# Tuning a nanobody against a Vibrio vulnificus LprI-like protein

The target is a lysozyme inhibitor LprI-like N-terminal domain-containing protein from Vibrio vulnificus, and the binder is a 112-residue nanobody. Nothing here has been made or tested: structures and binding effects alike are predictions.

Target sequence: MVNKILILLIIIYPRISYSIDNPDSPDYIANFTELSERYENEINNSKVNNVEILNAYNEYMLFLDEELNKSFLILKKKMTSENFLKLQQSQRQWILYRDMEFKLIESNWTRNNFGSSYRLSQFSYKSSVIKNRVIQLYYYANNY

Starting nanobody: EVQLVESGGGLVQAGGSLRLSCVASGIEFSNFALAWYRQPPGNERDWVATIRKFGTSYADSVKGRFTVSRDNAKNTLYLQMNSLEPEDTATYYCWDKLDEIWGQGTLVTVSS

Predicted structure:
Amino acid sequence: MVNKILILLIIIYPRISYSIDNPDSPDYIANFTELSERYENEINNSKVNNVEILNAYNEYMLFLDEELNKSFLILKKKMTSENFLKLQQSQRQWILYRDMEFKLIESNWTRNNFGSSYRLSQFSYKSSVIKNRVIQLYYYANNY
Amino acid sequence: EVQLVESGGGLVQAGGSLRLSCVASGIEFSNFALAWYRQPPGNERDWVATIRKFGTSYADSVKGRFTVSRDNAKNTLYLQMNSLEPEDTATYYCWDKLDEIWGQGTLVTVSS
Repeated sequence: MVNKILILLIIIYPRISYSIDNPDSPDYIANFTELSERYENEINNSKVNNVEILNAYNEYMLFLDEELNKSFLILKKKMTSENFLKLQQSQRQWILYRDMEFKLIESNWTRNNFGSSYRLSQFSYKSSVIKNRVIQLYYYANNY
Repeated sequence: EVQLVESGGGLVQAGGSLRLSCVASGIEFSNFALAWYRQPPGNERDWVATIRKFGTSYADSVKGRFTVSRDNAKNTLYLQMNSLEPEDTATYYCWDKLDEIWGQGTLVTVSS
């Protein structure tokens, strides 16, 4: 509870230290991984109640989407305009990939062929797709 | 050429409603982040609302009164504005975050 509240307050009230870069470069990957693991642990600990698990995944997907957006904006501030145009093109292709991968996940892991826990598999695979991209973008940001 | 074109602005009395549209041409709207901003006369642009794949968010001043949505088949972003107040008077702009493209704006005037 307290850690989630503190994390949410930082996210909700971003004194937006990320728009005012730390010159010694924060460890974006370590910070993101710590928060991501807390969400995943909360999901694993909530397995008793399907409604609670689905709510936890919705919060996690919102967090991942926020981090995707934040990492993209950090790179905009760090990159030259020319290289940022290439990032925009790369991100557009990744969005197409994400959406197609989500369709694959939704069609392949269903109640009929995976049983009643099929939504847990779908959310796990979807969150991994986004998480991996966020890690990649924060990896780039760490090396500026 | 890539363009975003806003429409649906006009003069409306306080308490009224308008629906703004933003149509993209030359590019499909990304399924990333799209936003509405507004610029009151003599002021800077203020964020109004954002739609992303997983949710929407609103500025406190419009929450509960405005709704952002999109229609991918029409390549169109919408802003439904209800319970309009004179303080909502502004030029409204759509913004494609991924491509960093602004529209030309549509003027909304709310009379008391």

Numbering runs sequentially along each chain rather than following an antibody scheme. The starting design rests all three CDR loops on a helical face of the target. CDR1 lays F32 against target L68, N69, F72 and I95. CDR2 sets F54 among target M61, D65, F102 and I130, while its R52 and K53 pair with target D65 and D99. CDR3 places L98 by target F72, with its own D99 and E100 reaching target R92 and K76.

## 1. I to F at position 27, L to W at position 98

Binder I27, in CDR1, leans on target R92. Binder L98 nestles against target F72, Q91 and R92, and its backbone hydrogen-bonds to Q88. Under these substitutions, predicted affinity moves sharply downward.

No reliable binding pose emerges. Two larger side chains may crowd the area around R92, though either could be responsible.

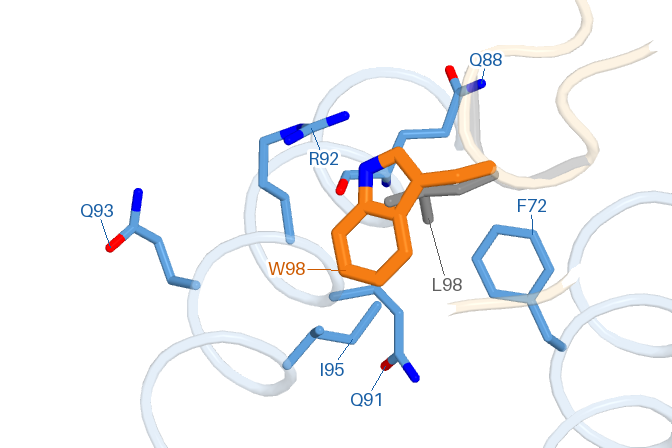
L to W at position 98, overlaid on the earlier pose near target F72, Q91 and R92, with the old side chain gray, the new one orange and target residues blue. Dashes in these pictures mark polar contacts in a single prediction; a bond that most other predictions lack is treated as absent in the text.

## 2. R to L at position 52, L to F at position 98

Binder R52 forms a salt bridge with target D65, while binder L98 sits by target F72. Modeling suggests that the binder loses much of its affinity with this pair.

The complex cannot be placed with confidence, so the removed charge and the added ring cannot be judged separately.

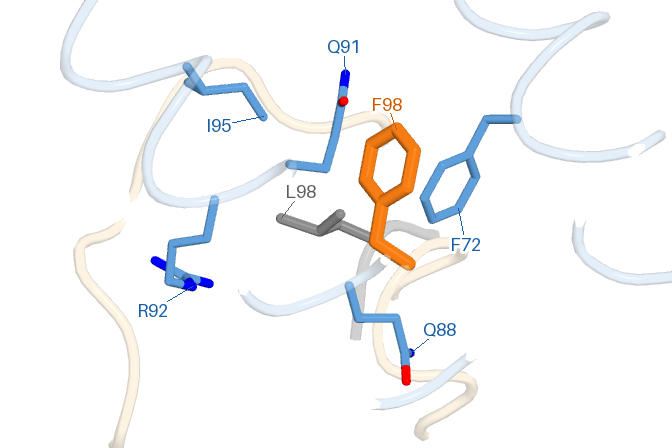
L to F at position 98, overlaid on the earlier pose near target F72, Q91 and R92.

## 3. D to E at position 99

Binder D99, in CDR3, makes a salt bridge with target R92. For this substitution, predicted binding is far lower.

There is no dependable pose. Glutamate keeps the charge but adds a methylene, which suggests that reach or loop geometry matters here.

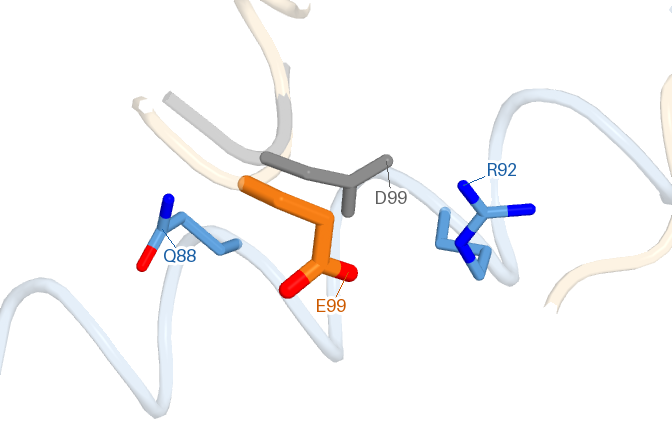
D to E at position 99, overlaid on the earlier pose beside target Q88 and R92.

## 4. D to S at position 99

The same binder aspartate, partner to target R92, becomes a small neutral residue. The expected effect on affinity is strongly detrimental.

Again the pose is uncertain. Serine is short but uncharged and glutamate is charged but long, so the site seems to need both of aspartate's properties.

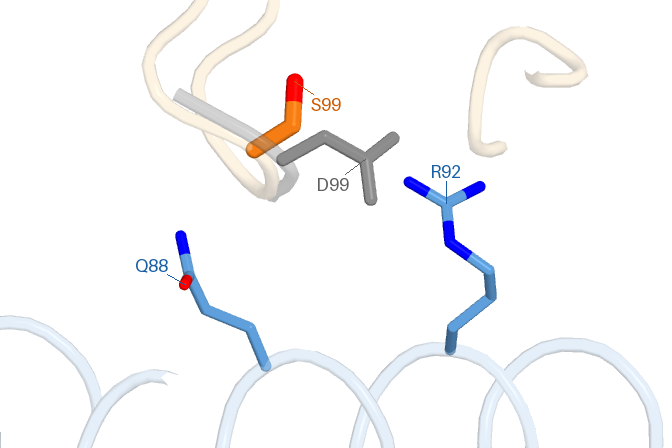
D to S at position 99, with target Q88 and R92.

## 5. R to A at position 52, F to L at position 54

Both residues contact target D65 from CDR2, and binder F54 also touches target M61, F102 and I130. Here's the takeaway: predicted binding deteriorates badly.

No convincing complex forms in the model. Shrinking both side chains may leave CDR2 too little surface to grip with.

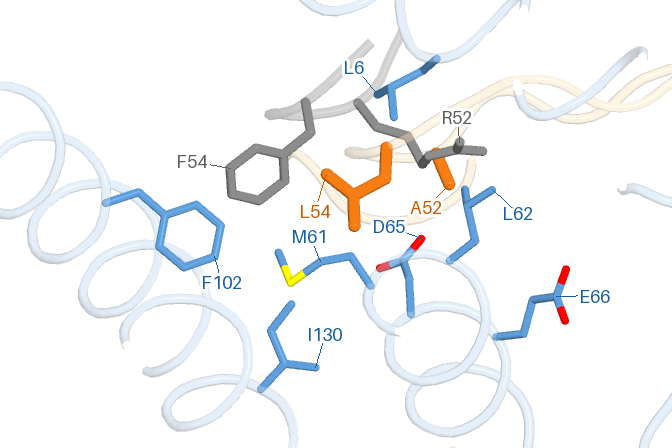
R to A at position 52 and F to L at position 54, with target M61, D65 and F102.

## 6. R to I at position 52

This time binder R52, with its salt bridge to target D65, changes alone. The variant is predicted to bind about as well as the best design so far, which remains the starting one.

Binder I52 lies against target L62, D65 and E66, and binder K53 and F54 gain backbone hydrogen bonds to D65. These contacts apparently compensate for the lost salt bridge.

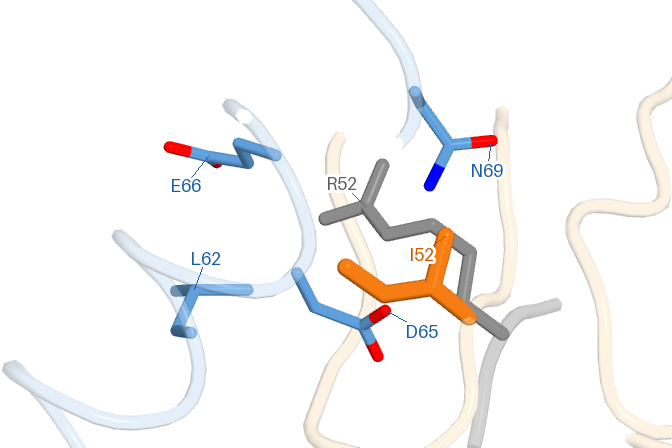
R to I at position 52, with target L62, D65 and E66.

## 7. R to Y at position 52, F to Y at position 54

Binder R52 pairs with target D65, and binder F54 fills the neighboring patch at target M61 and F102. Under these substitutions, predicted affinity moves upward, and both are carried forward.

Binder Y52 spreads across target L62, D65, E66 and N69. Binder Y54 keeps M61, D65 and F102 but loses I130, and it joins binder K53 in backbone hydrogen bonding to D65. Tyrosine's broad ring and polar tip plausibly suit this mixed surface, although the credit belongs to the pair.

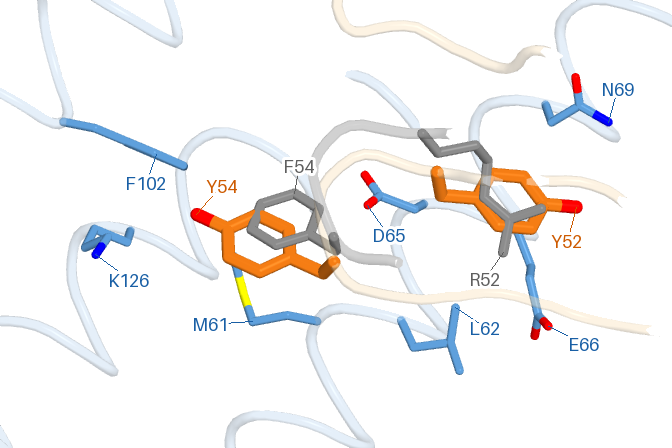
R to Y at position 52 and F to Y at position 54, with target M61, L62, D65, E66 and N69.

## 8. N to G at position 31, L to H at position 98

Binder N31, in CDR1, has a backbone hydrogen bond to target R98, and binder L98 still rests on target F72. Modeling suggests a large loss of affinity.

The pose becomes unreliable. Glycine may loosen CDR1, or a polar ring may fit poorly in leucine's place.

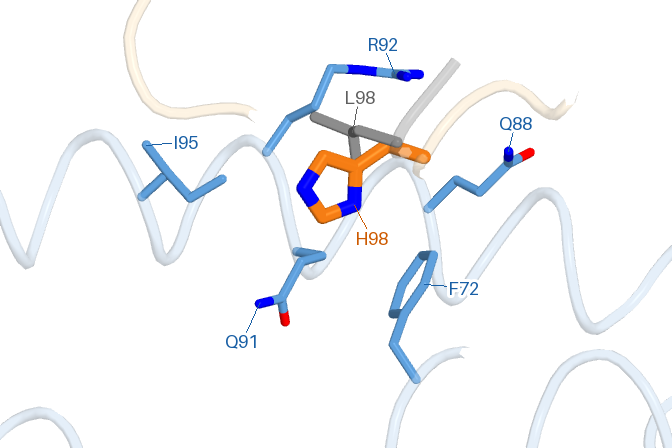
L to H at position 98, with target F72, Q91 and R92.

## 9. Y to N at position 52

Binder Y52 covers the target helix from L62 to N69. For asparagine here, computed binding is much lower.

No trustworthy pose is found. Arginine, isoleucine and tyrosine all offer substantial nonpolar surface, which short, polar asparagine probably cannot replace.

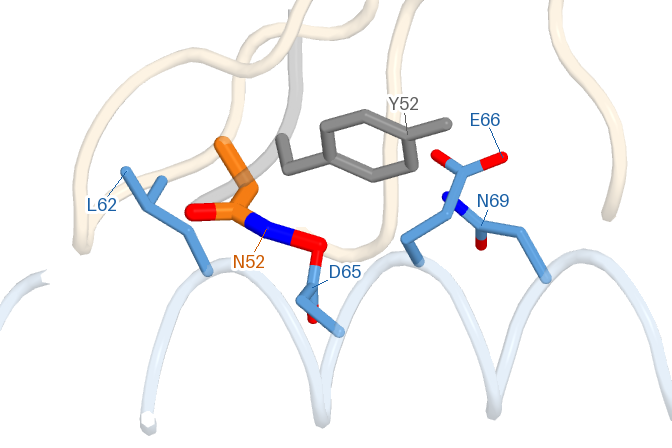
Y to N at position 52, with target L62, D65, E66 and N69.

## 10. Y to R at position 54, T to K at position 56

Binder Y54 contacts target M61, D65 and F102, while binder T56, also in CDR2, only grazes target L62. The expected effect on affinity is detrimental.

The nanobody adopts a different pose, in which neither new residue holds a lasting target contact. Despite the acidic residues near the original site, added positive charge seems a poor trade for the ring.

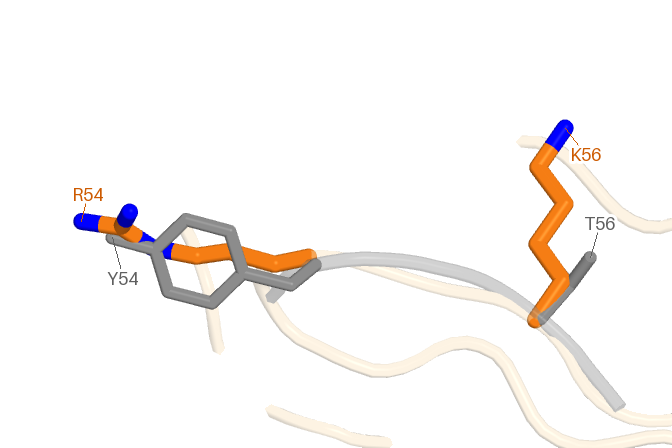
Y to R at position 54 and T to K at position 56, with the old binder overlaid on the new pose and no target residue close enough to draw.

## 11. G to L at position 55, T to L at position 56

Both CDR2 residues just brush target L62. The takeaway is that predicted binding deteriorates severely.

The model offers no firm pose. There may be too little room for two leucines, or the loop may need glycine's backbone freedom.

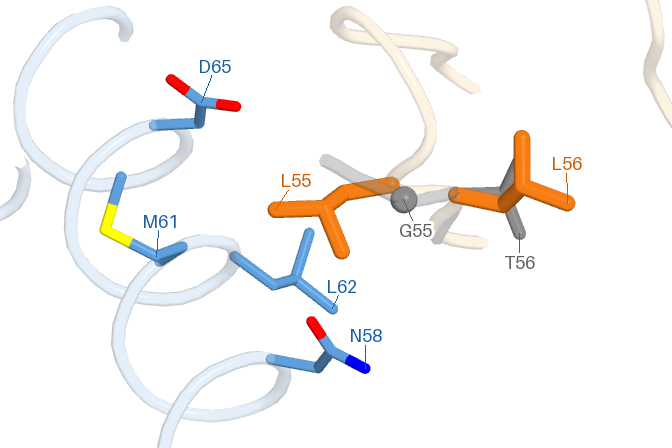
G to L at position 55 and T to L at position 56, overlaid on the earlier pose near target M61 and L62.

## 12. K to Q at position 97

In the best design so far, binder K97 of CDR3 rests against target N69. This variant is predicted to be a stronger binder and becomes the best design so far.

Binder Q97 reaches target N69, F72 and L73, and binder A33 now touches N69. A neutral side chain probably suits this partly hydrophobic patch better than a lysine with no acidic partner.

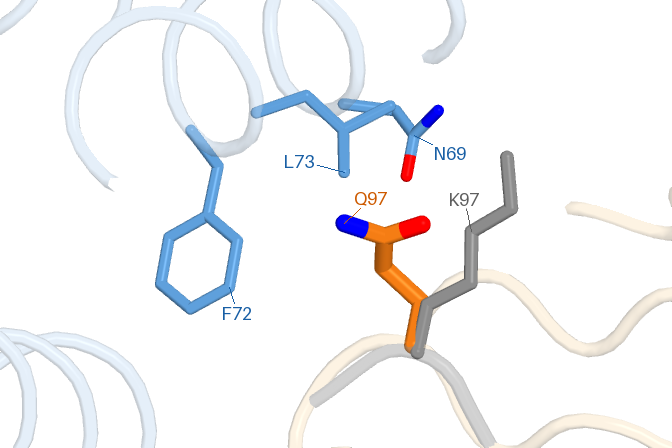
K to Q at position 97, with target N69, F72 and L73.

## 13. E to D at position 100

Binder E100, in CDR3, lies against target K76 and F84 and forms a salt bridge with K76. Under this substitution, modeled affinity moves upward, and the aspartate is kept.

Binder D100 retains the salt bridge but gives up the packing, and binder Q97 loses touch with target F72. The contacts do not explain the gain.

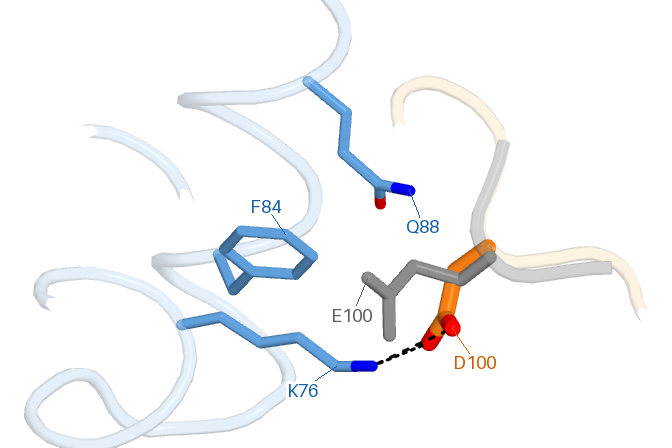
E to D at position 100, with target K76, F84 and Q88.

## 14. F to L at position 32

Binder F32 now sits among target L68, F72, Q91 and I95. Modeling suggests that the binder loses affinity with leucine here.

Binder L32 keeps only L68 and I95, and the salt bridge from binder K53 to target D99 disappears. The aromatic ring seems necessary to span this site.

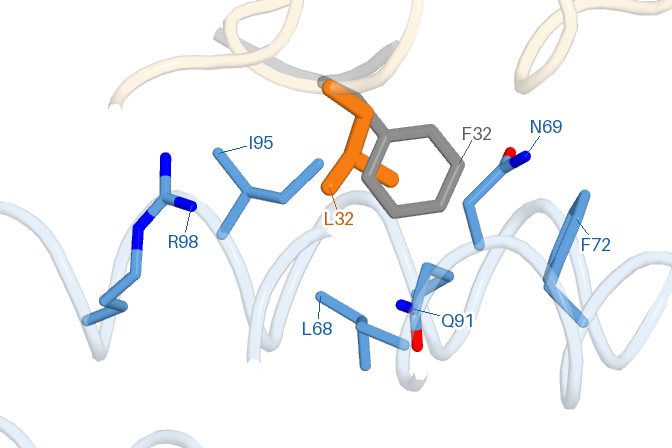
F to L at position 32, with target L68, F72, Q91 and I95.

## 15. L to S at position 98

Binder L98, lodged against target F72, Q91 and R92, changes on its own. For this substitution, predicted binding is lower.

Binder S98 merely skims target F72, Q88 and I95. Binder F32 also loses target F72 and Q91, and new CDR1 contacts with target R92 and D65 evidently do not compensate. Leucine probably fills a space that serine leaves open.

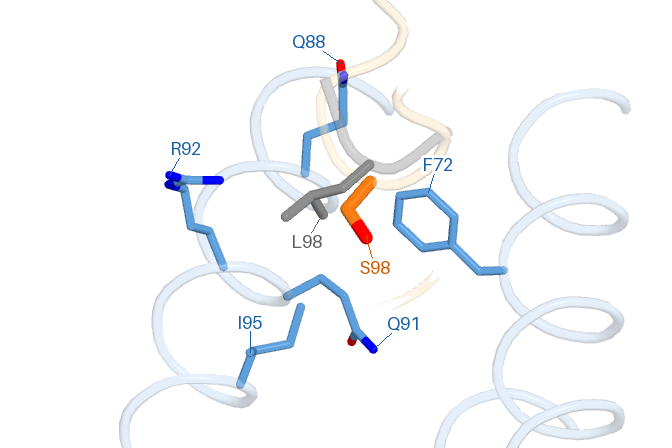
L to S at position 98, with target F72, Q88, Q91, R92 and I95.

## 16. S to R at position 30, D to Y at position 100

Binder S30, in CDR1, has no consistent target contact, whereas binder D100 pairs with target K76. The expected effect on affinity is detrimental.

Binder R30 finds no partner either, and binder Y100 lies on target K76 and F84 without a salt bridge. Binder Q97 gains contacts, but binder K53 loses its bridge to target D99 and binder Y54 its packing on target D65. Removing the charge at 100 is a plausible cause, though not an isolated one.

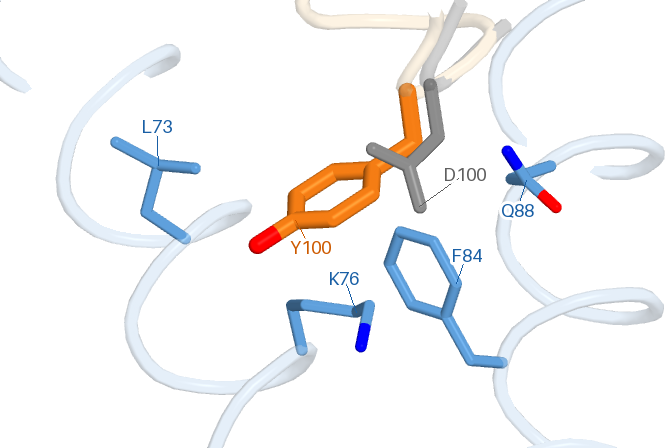
D to Y at position 100, with target K76 and F84.

## 17. N to D at position 31, Q to I at position 97

Binder N31 hydrogen-bonds to target R98 and D99, and binder Q97 to target N69. Here the takeaway is that predicted binding improves, so both substitutions are kept.

Binder D31 forms a salt bridge with target R98, and binder I97 settles on target F72 and L73. Together they seem to outweigh several costs: D31 is near the like-charged target D99, binder K53 loses its bridge to that residue, and binder K53 and Y54 both leave target F102.

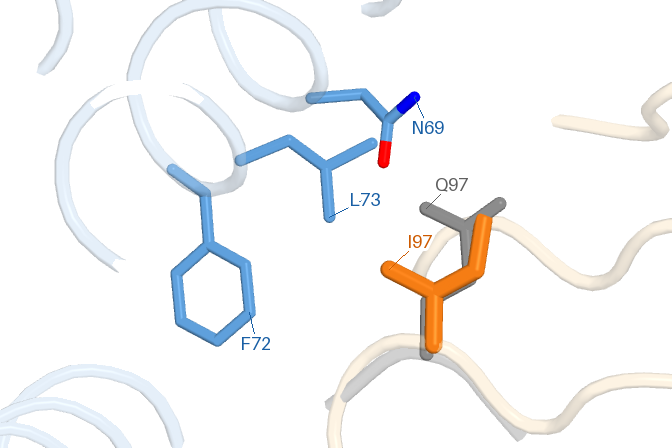
Q to I at position 97, with target N69, F72 and L73.

## What this target wants

Variant 17 is the overall best, predicted to bind far better than the start, with a confidently modeled interface. It carries D31, Y52, Y54, I97 and D100.

Final nanobody: EVQLVESGGGLVQAGGSLRLSCVASGIEFSDFALAWYRQPPGNERDWVATIYKYGTSYADSVKGRFTVSRDNAKNTLYLQMNSLEPEDTATYYCWDILDDIWGQGTLVTVSS

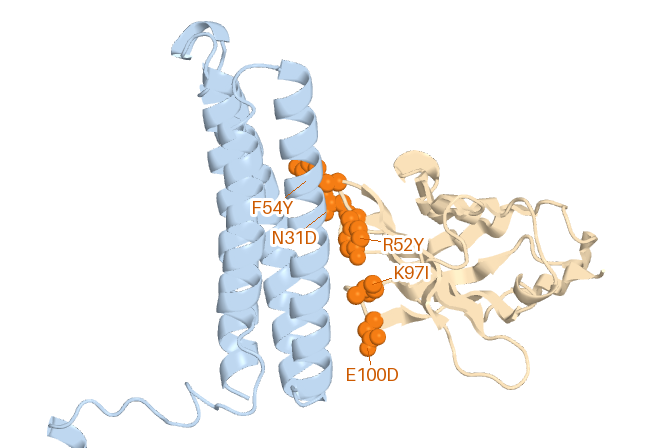
The final complex, with the target pale blue, the binder pale orange and side chains that differ from the start as orange spheres.

The predictions favor a hydrophobic center around target F72: phenylalanine at binder position 32, leucine at 98 and a neutral residue at 97, with isoleucine in the best design. Beside it, they favor tyrosines at binder positions 52 and 54, covering the helix around target D65, which also takes backbone hydrogen bonds from CDR2.

At the edges, they favor short acids facing the target's basic residues: binder D99 opposite R92, D100 opposite K76 and, with less direct support, D31 opposite R98.

They disfavor shrinking binder residues 32 or 98, putting asparagine at 52, and lengthening or neutralizing the aspartate at 99. Rings at 98, leucines at 55 and 56, and positive charges at 54 and 56 also fare poorly in the models, although each appears only in a double substitution.